# Substitutions in an antibody Fv against a cupin domain protein

The starting design was an antibody Fv modelled against a cupin type-2 domain-containing protein from Pseudomonadota, with both chains resting mainly on the target's loops. Structures were computed, as was every judgement of whether binding rose, fell or held; nothing was measured.

Target: MQNETINLKQHLAAIKEYWQPEIINRHGFQFHLVKLLGDYGWHTHGYSDKVLFAVEGDMAVDFADGGSMTIREGEMAVVPKSVSHRPRSENGCSLVLIELSDPSEAV

Starting design: VH: EVQLVESGAEVKKPGSSVKVSCKASGGSLRYDANSWVRQAPGQGLEWMGRIEPLYRSIRYAQKFQGRVTITADESTSTAYMELSSLRSEDTAVYYCARSLTGKPPSILHYWGQGTTVTVSS VL: QSALTQPASVSGSLGQSVTISCTGTSSVVSNGLSVSWYQQHPGKAPNLMIYDTKRASGVSNRFSGSKSGNTASLTISGLQAEDEADYYCSSVTKDDLLVFGGGTKLTVL

Structure prediction before any mutation:
């Protein structure tokens, strides 16, 4: 199987709808390339920790304890599995979200 | 446009289990959140749980934790809810409901017509 | 102890306006209270009317949603006989659990 680069900006530029990720699986990792605008609401991830990397624009993530973090363009952060959080972006954010692939649910 | 078709009415004995299915036409089972909501006769709406296949997230209301199992089969576009250790107070109409992709999973845009489950001896 | 509180009933006359309130506890209030509103006629499934302050597709502009502080409100103007139904607000807790209010029976006089 050949290794290949993934041009994040090219893939993200082709995305037309907010909150609808393009999903790429490589070498046991799953990459969600997604554009964010507005407020997604509270939710949790049940399988693995997720790395959030802001490719363009800024986003924020709220937590149940009242804490919040801002992920600015070029920054990344980790949201632990099973931790409720609320992602949002007032002015828009192009994001890559990275998690472990679940082999039992591979597509 | 999404349409949700639930399995037929069931009569169950106390202590048994029931599994209700919800088949979707339209939308995407992978990207949409799938909730189950029940309503006992003369009572209000009671959320039981939700599955979000994309994020591998399953959440259950505390009241049902340990008795409810929610699953999804993407190949058949069908979500399932199984409730075990049935009691007479589990007699209710069970609704499946679905969010829209790109909207918060807590917003239930589409509803099935409900499945009546009667628990009696 | 419900995270969302609604009045048990409200009434209004044909052609008038009515407002149904939904008040949240700290478990559902973050930067304000964001709710969805559902209408349910007897024997029917609930139907989404409002999410946050936006009308769902196909919903009459007689229905409007608003919010202030820890309270969200559904206002129905120009009351018609078919508006007589049960109305539920819903929201999500900070622990990612969906909750419904107890419901409000609207009677059109």
């Amino acid at each position: 199987m050949q290794n290949e680069t993934i041009n994040l900006k090219q893939h993200l530029a082709a995305i037309k709808e907010y909150w609808q990720p393009e999903i790429i699986n490589r070498h046991g990792f799953q990459f969600h390339l997604v554009k964010l605008l507005g407020d997604y609401g509270w939710h949790t991830h049940g399988y693995s920790d997720k790395v959030l990397f802001a490719v363009e624009g800024d986003m924020a993530v709220d937590f149940a304890d009242g804490g919040s973090m801002t992920i600015r363009e070029g920054e990344m952060a980790v949201v632990p599995k099973s931790v409720s959080h609320r992602p949002r972006s007032e002015n828009g954010c192009s994001l890559v979200l990275i998690e472990l692939s679940d082999p039992s649910e591979a597509v | 446009e999404v349409q949700l078709v639930e399995s037929g009415a069931e009569v169950k004995k106390p202590g048994s289990s029931v599994k209700v299915s919800c088949k979707a036409s339209g939308g995407s089972l992978r990207y949409d959140a799938n909730s189950w909501v029940r309503q006992a006769p003369g009572q209000g709406l009671e959320w039981m749980g939700r599955i979000e296949p994309l994020y591998r997230s399953i959440r259950y209301a505390q009241k049902f934790q340990g008795r409810v199992t929610i699953t999804a089969d993407e190949s058949t576009s069908t979500a399932y809810m199984e409730l075990s250790s049935l009691r007479s107070e589990d007699t209710a109409v069970y609704y499946c409901a679905r969010s829209l992709t790109g909207k918060p999973p807590s917003i239930l845009h589409y509803w099935g017509q409900g499945t009546t489950v009667t628990v009696s001896s | 102890q419900s995270a969302l509180t609604q009045p048990a009933s409200v009434s209004g006359s044909l052609g008038q306006s009515v407002t149904i309130s939904c008040t949240g506890t700290s478990s559902v209030v973050s930067n304000g209270l964001s709710v969805s509103w559902y209408q349910q006629h007897p024997g029917k499934a609930p139907n989404l009317m409002i999410y946050d302050t936006k009308r769902a597709s196909g919903v009459s502009n007689r229905f409007s949603g608003s919010k202030s502080g820890n309270t969200a409100s559904l206002t129905i103007s120009g009351l018609q006989a078919e508006d007589e139904a049960d109305y539920y607000c819903s929201s999500v807790t900070k622990d990612d659990l969906l909750v419904f209010g107890g419901g409000t029976k609207l009677t059109v006089l």

Numbering is sequential along each chain. In CDR-H2, heavy L54 lay against target P21, I23 and H32, and heavy Y55 against target H43 and H45. Heavy R56 formed salt bridges with target E99 and E105, while heavy S57 hydrogen-bonded to the target T44 backbone. Heavy Y31 in CDR-H1 met target I23, and heavy P104 and P105 in CDR-H3 covered target Y40. In CDR-L3, light V92, K94 and D96 gathered around target W42.

Each round began from the working design, the best so far, and only improvements were carried forward.

## Round 1: heavy R to Y at position 30, heavy G to V at position 102

Heavy R30 grazed target Q30, and heavy G102 grazed target Y18 and W19. Together, the substitutions were expected to lower affinity. No reliable pose emerged. Valine may have strained a loop that needed glycine's flexibility, but neither substitution was tested alone.

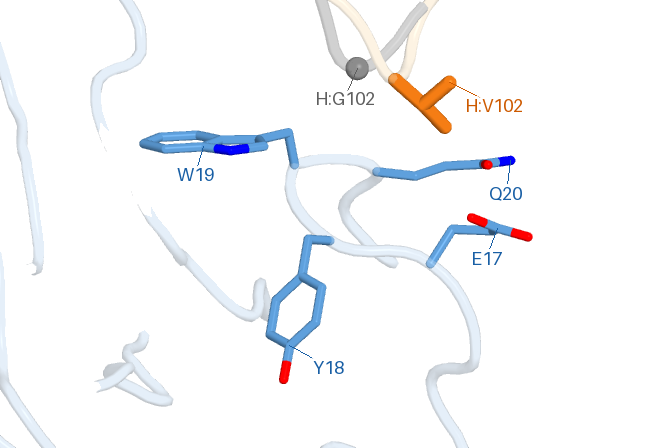
Heavy G (gray) to V (orange) at position 102, with target E17, Y18, W19 and Q20 in blue. The close-ups each come from a single predicted structure, whose polar contacts are dashed; the text follows the consensus of the predictions, so the two can differ.

## Round 2: light N to G at position 31

Light N31, in CDR-L1, only brushed target R86. The prediction was essentially no change from the working design, so asparagine stayed. The glycine backbone hydrogen-bonded to target R86, and light K94 gained a bond to the target A64 backbone. Added loop flexibility may have offset these gains.

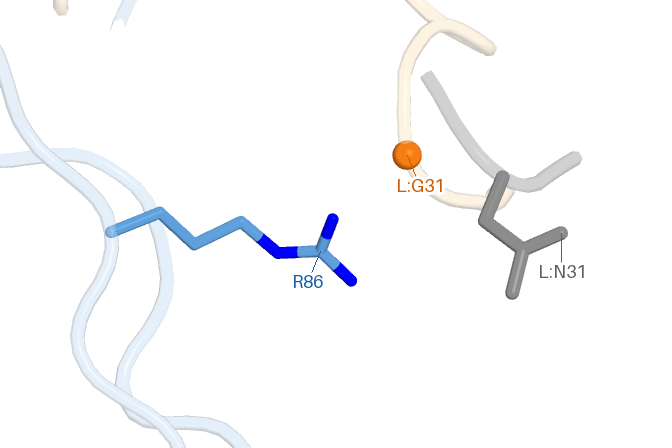
Light N to G at position 31, with target R86.

## Round 3: heavy Y to W at position 55

Heavy Y55 rested against target H43 and H45. With tryptophan, the binder was predicted to bind more avidly, and it became the working design.

The indole lay against target P21, Y40, H43 and L97, and the residue hydrogen-bonded to Y40. Its neighbours gave some ground: heavy L54 left target I23 and H32, and heavy R56 lost a backbone bond to target G46. Heavy Y31, however, picked up target Q20. The larger ring probably filled this partly hydrophobic hollow well enough to outweigh the losses.

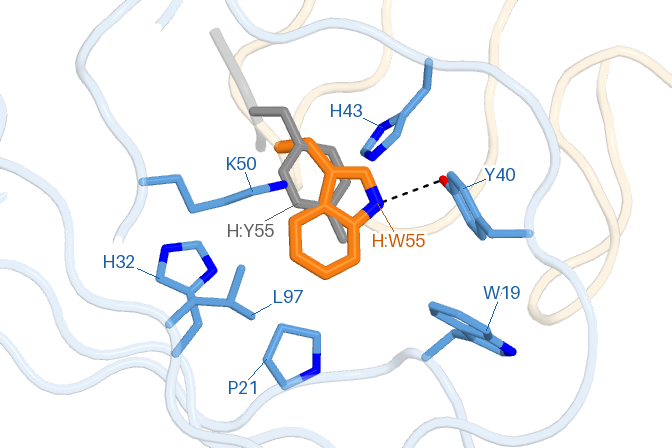
Heavy Y to W at position 55, with target residues including P21, Y40, H43 and L97.

## Round 4: heavy L to I at position 54

Heavy L54 now leaned only on target P21. Isoleucine was expected to raise affinity, and it joined W55 in the working design.

Heavy I54 reached both P21 and I23 of the target. New hydrogen bonds linked heavy Y31 to the target P21 backbone, heavy E52 to target H43, and heavy R56 to the target S101 backbone, although heavy R59 left target T44. Branching closer to the backbone may have fitted this hydrophobic patch better and settled the surrounding loop.

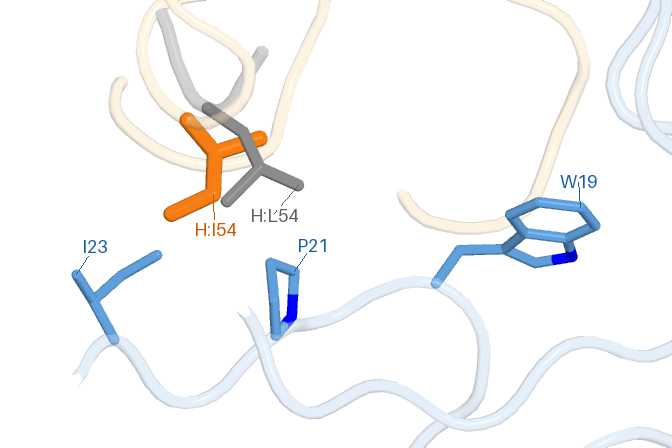
Heavy L to I at position 54, with target W19, P21 and I23.

## Round 5: heavy Y to N at position 31, light D to Y at position 96

Heavy Y31 covered target Q20 and P21. Light D96 lay along target W42, H43 and T44, hydrogen-bonding to T44's side chain and backbone and, through its own backbone, to target S84. The pair was a large predicted regression, with no dependable pose. Losing an aromatic contact and crowding a polar site could both have contributed.

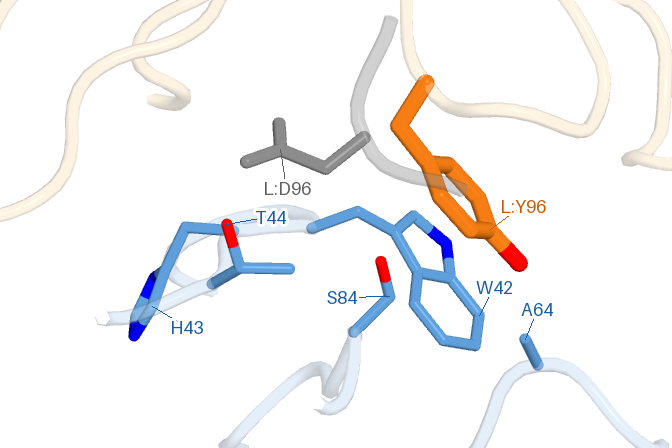
Light D to Y at position 96, with target W42, H43, T44, A64 and S84.

## Round 6: light K to D at position 94

Light K94 lay across target W42 and A64, its backbone bonded to target S84. With aspartate, the binder was predicted to bind less avidly than the working design. Light D94 lost those contacts and merely skimmed target T44 and S82, while heavy R56 traded its bond to target S101 for a salt bridge with E105. Aspartate probably lacked the aliphatic length to cover the tryptophan.

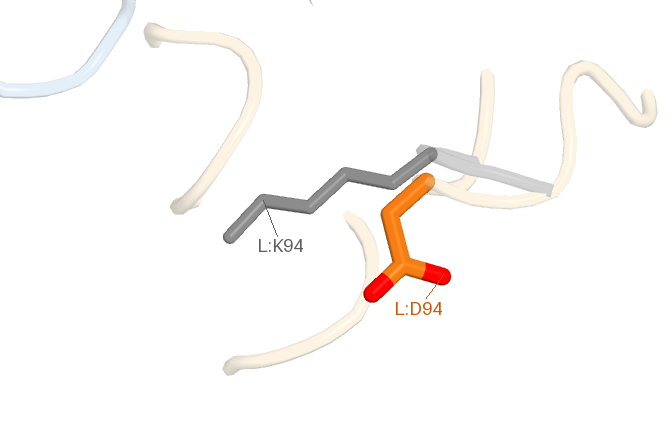
Light K to D at position 94, with the old binder laid onto the new pose and no target residue close enough to draw.

## Round 7: heavy S to Y at position 57

Heavy S57 hydrogen-bonded to the target T44 backbone. Tyrosine was expected to lower affinity sharply, and the binder could not be placed with confidence. A small hydroxyl group so close to the target's main chain probably left no room for a ring.

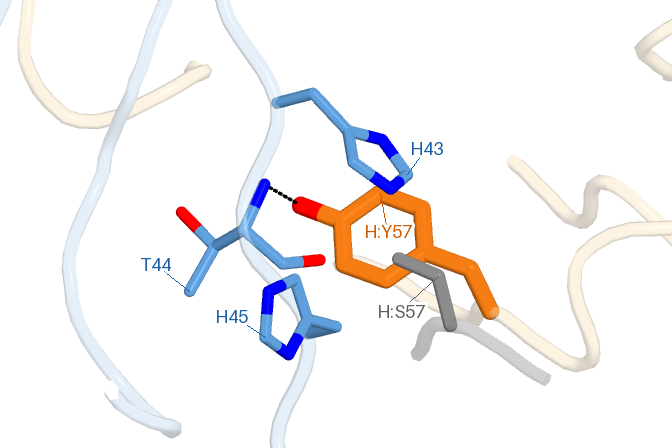
Heavy S to Y at position 57, with target H43, T44 and H45.

## Round 8: heavy R to Y at position 30, heavy S to F at position 57

Heavy R30 now just reached target I23, and heavy S57 held its bond to target T44. The computed result was a large regression, again without a trustworthy pose. Since a ring at heavy 57 had been enough in the previous round, phenylalanine was a plausible cause, though its effect was not isolated.

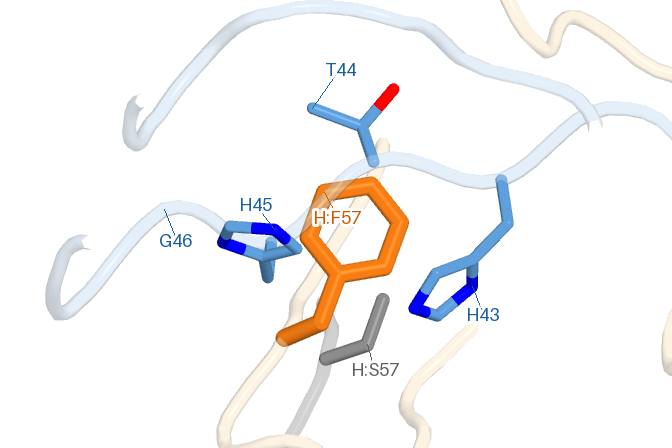
Heavy S to F at position 57, with target H43, T44, H45 and G46.

## Round 9: light V to I at position 92

Light V92 sat against target W42. The isoleucine variant was predicted to bind about as avidly as the working design, and valine stayed. Isoleucine made the same contact, so its extra carbon apparently found nothing useful to cover.

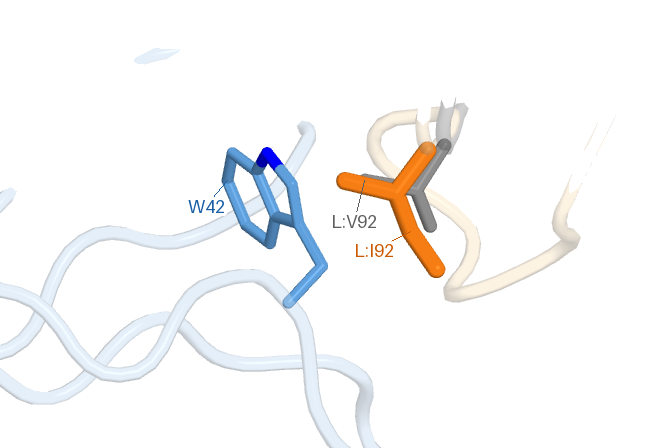
Light V to I at position 92, with target W42.

## Round 10: heavy E to Y at position 52, light D to H at position 95

Heavy E52 hydrogen-bonded to target Y40 and H43, whereas light D95 made glancing contact with target T44, A64 and S84. The two substitutions were expected to lower affinity greatly. No convincing pose remained. Loss of the glutamate's bonds was one likely cost, but the histidine may have mattered too.

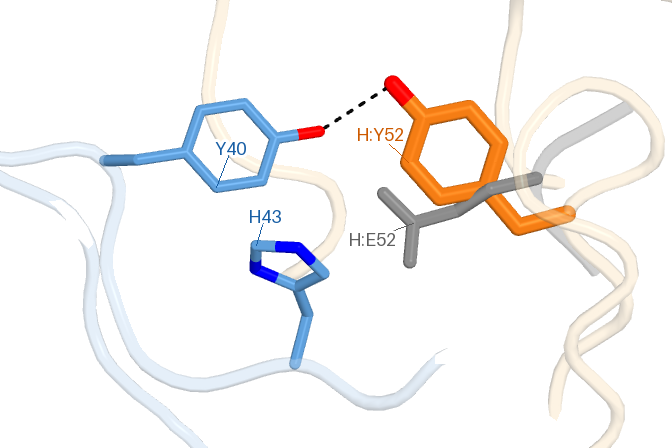
Heavy E to Y at position 52, with target Y40 and H43.

## Round 11: heavy Y to D at position 31

Heavy Y31 rested on target Q20 and P21 and bonded to the P21 backbone. Aspartate was a predicted regression from the working design. It kept only a faint contact with target Q20, presumably being too short and polar to replace the ring or reach the backbone.

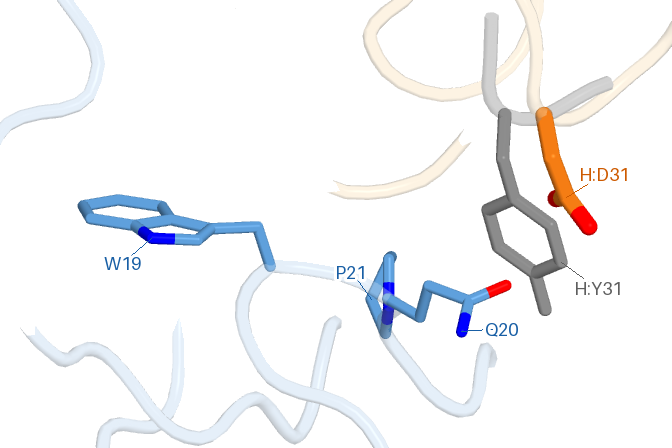
Heavy Y to D at position 31, with target W19, Q20 and P21.

## Round 12: heavy W to Y at position 55

Heavy W55 contacted target P21, H43 and L97, bonding to target Y40 and, through its backbone, to target K50. With tyrosine restored, the binder was predicted to bind far less avidly. Tyrosine touched target Y40 and H43 but made neither bond and missed P21 and L97. This supported the idea that the site needed the indole's breadth, perhaps especially beside heavy I54.

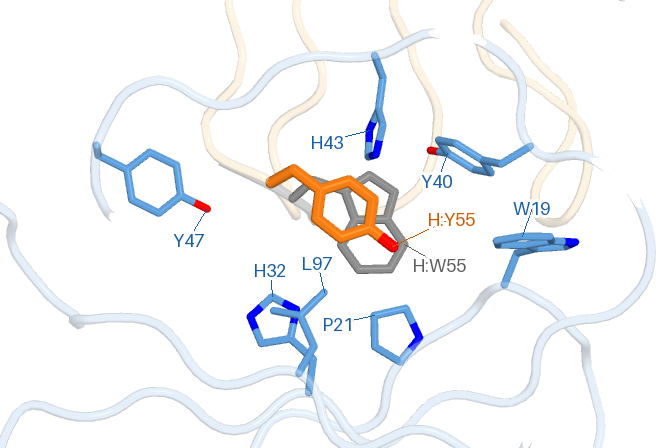
Heavy W to Y at position 55, with target residues including P21, Y40, H43 and L97.

## Round 13: heavy Y to F at position 31, heavy I to P at position 54

Heavy Y31 and I54 shared target P21, extending to target Q20 and I23 respectively. The pair of substitutions was expected to lower affinity. The binder adopted a different pose, in which phenylalanine kept the ring contacts without the hydrogen bond and proline scarcely reached target P21 and I23. The missing hydroxyl, a constrained CDR-H2, or both could have been responsible.

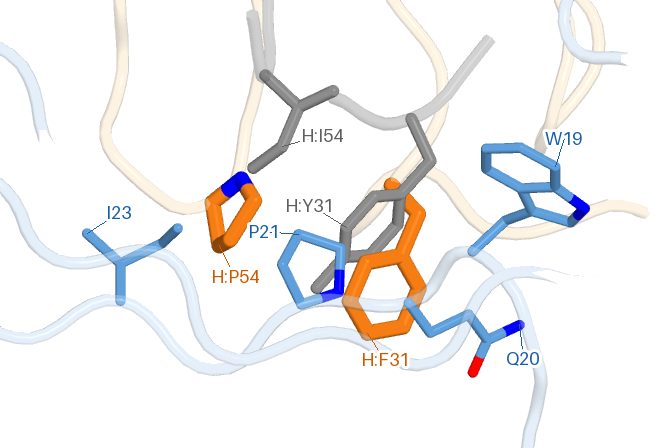
Heavy Y to F at position 31 and I to P at position 54, with target W19, Q20, P21 and I23.

## Round 14: heavy K to I at position 103, light D to Q at position 96

Heavy K103 brushed target Y40, while light D96 held its hydrogen bonds to target T44 and S84. The prediction was a steep regression, with no reliable pose to inspect. Glutamine, longer and neutral, may have missed aspartate's bonding geometry, although the CDR-H3 substitution could not be excluded.

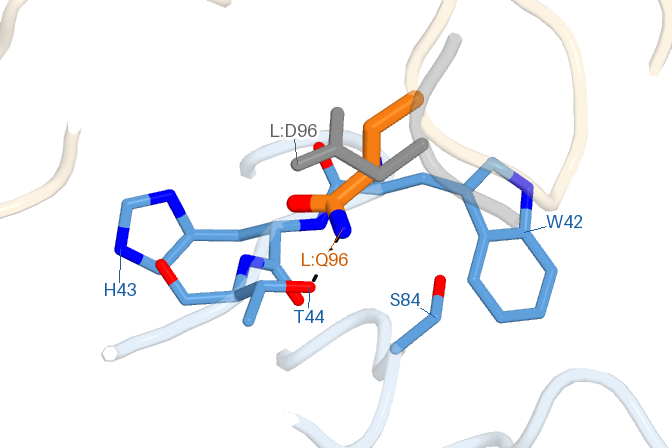
Light D to Q at position 96, with target W42, H43, T44 and S84.

## Round 15: light V to A at position 92, light D to P at position 96

Both original residues touched target W42, and light D96 also bonded to target T44 and S84. This variant was predicted to bind less avidly than the working design. Alanine made no lasting contact, and proline lay against target W42 and H43 without hydrogen bonds. Heavy E52 and R56 also lost their bonds to target H43 and S101, respectively. Either substitution might have loosened the fit.

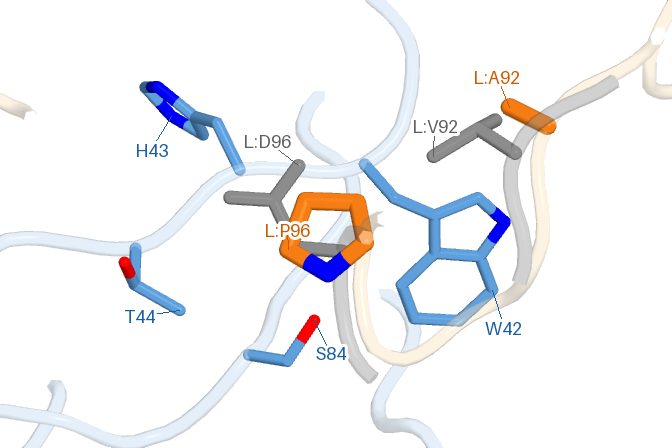
Light D to P at position 96 and V to A at position 92, with target W42, H43, T44 and S84.

## Round 16: heavy T to P at position 101, light K to R at position 94

Heavy T101 rested on target Q20, and light K94 on target W42 and A64. Together, the substitutions were expected to raise affinity, and both were kept. Proline only grazed target Q20, while arginine reproduced lysine's contacts, including the backbone bond to target S84. The contacts therefore did not explain the gain. A stiffer CDR-H3 or a guanidinium group against the indole were both possibilities.

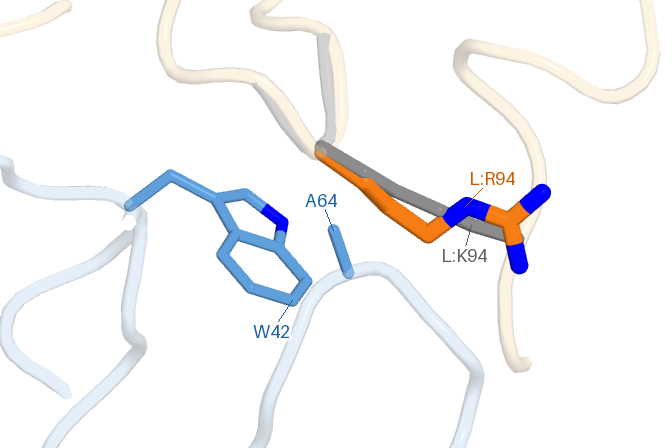
Light K to R at position 94, with target W42 and A64.

## The final design and the target's preferences

The best design came from round 16: VH: EVQLVESGAEVKKPGSSVKVSCKASGGSLRYDANSWVRQAPGQGLEWMGRIEPIWRSIRYAQKFQGRVTITADESTSTAYMELSSLRSEDTAVYYCARSLPGKPPSILHYWGQGTTVTVSS VL: QSALTQPASVSGSLGQSVTISCTGTSSVVSNGLSVSWYQQHPGKAPNLMIYDTKRASGVSNRFSGSKSGNTASLTISGLQAEDEADYYCSSVTRDDLLVFGGGTKLTVL

It carried heavy I54, W55 and P101 and light R94. Its predicted binding was far better than the start's, with moderate confidence in the modelled interface.

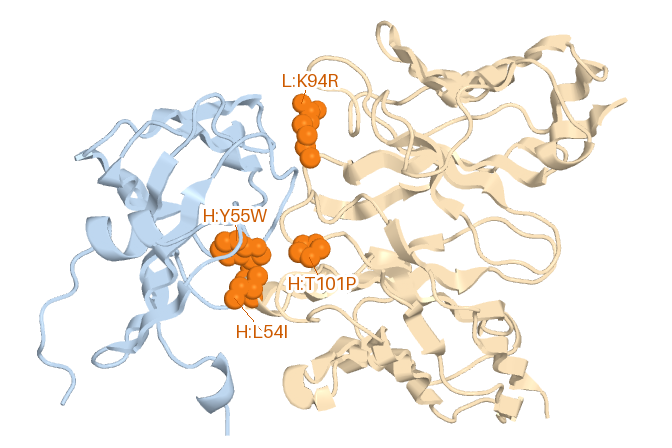
The final complex, target pale blue and binder pale orange, with side chains that differ from the start as orange spheres.

In the heavy chain, the predictions favored a broad indole at 55 among target P21, Y40 and H43, and isoleucine at 54 over target P21 and I23. Tyrosine at heavy 31 supplied both a ring and a hydrogen bond, and small, polar serine suited heavy 57 beside the target T44 backbone. Heavy E52 bonded to target Y40 and H43, heavy R56 paired with target E99, and heavy P104 and P105 covered target Y40, though none of these four was tested alone.

In the light chain, the predictions favored surrounding target W42 with valine or isoleucine at 92 and a long, basic side chain at 94, while keeping aspartate at 96 for target T44. They argued against a ring at heavy 57, a return to tyrosine at heavy 55, and aspartate at heavy 31 or light 94. Every variant lacking light D96 also fared worse, though each carried a second substitution.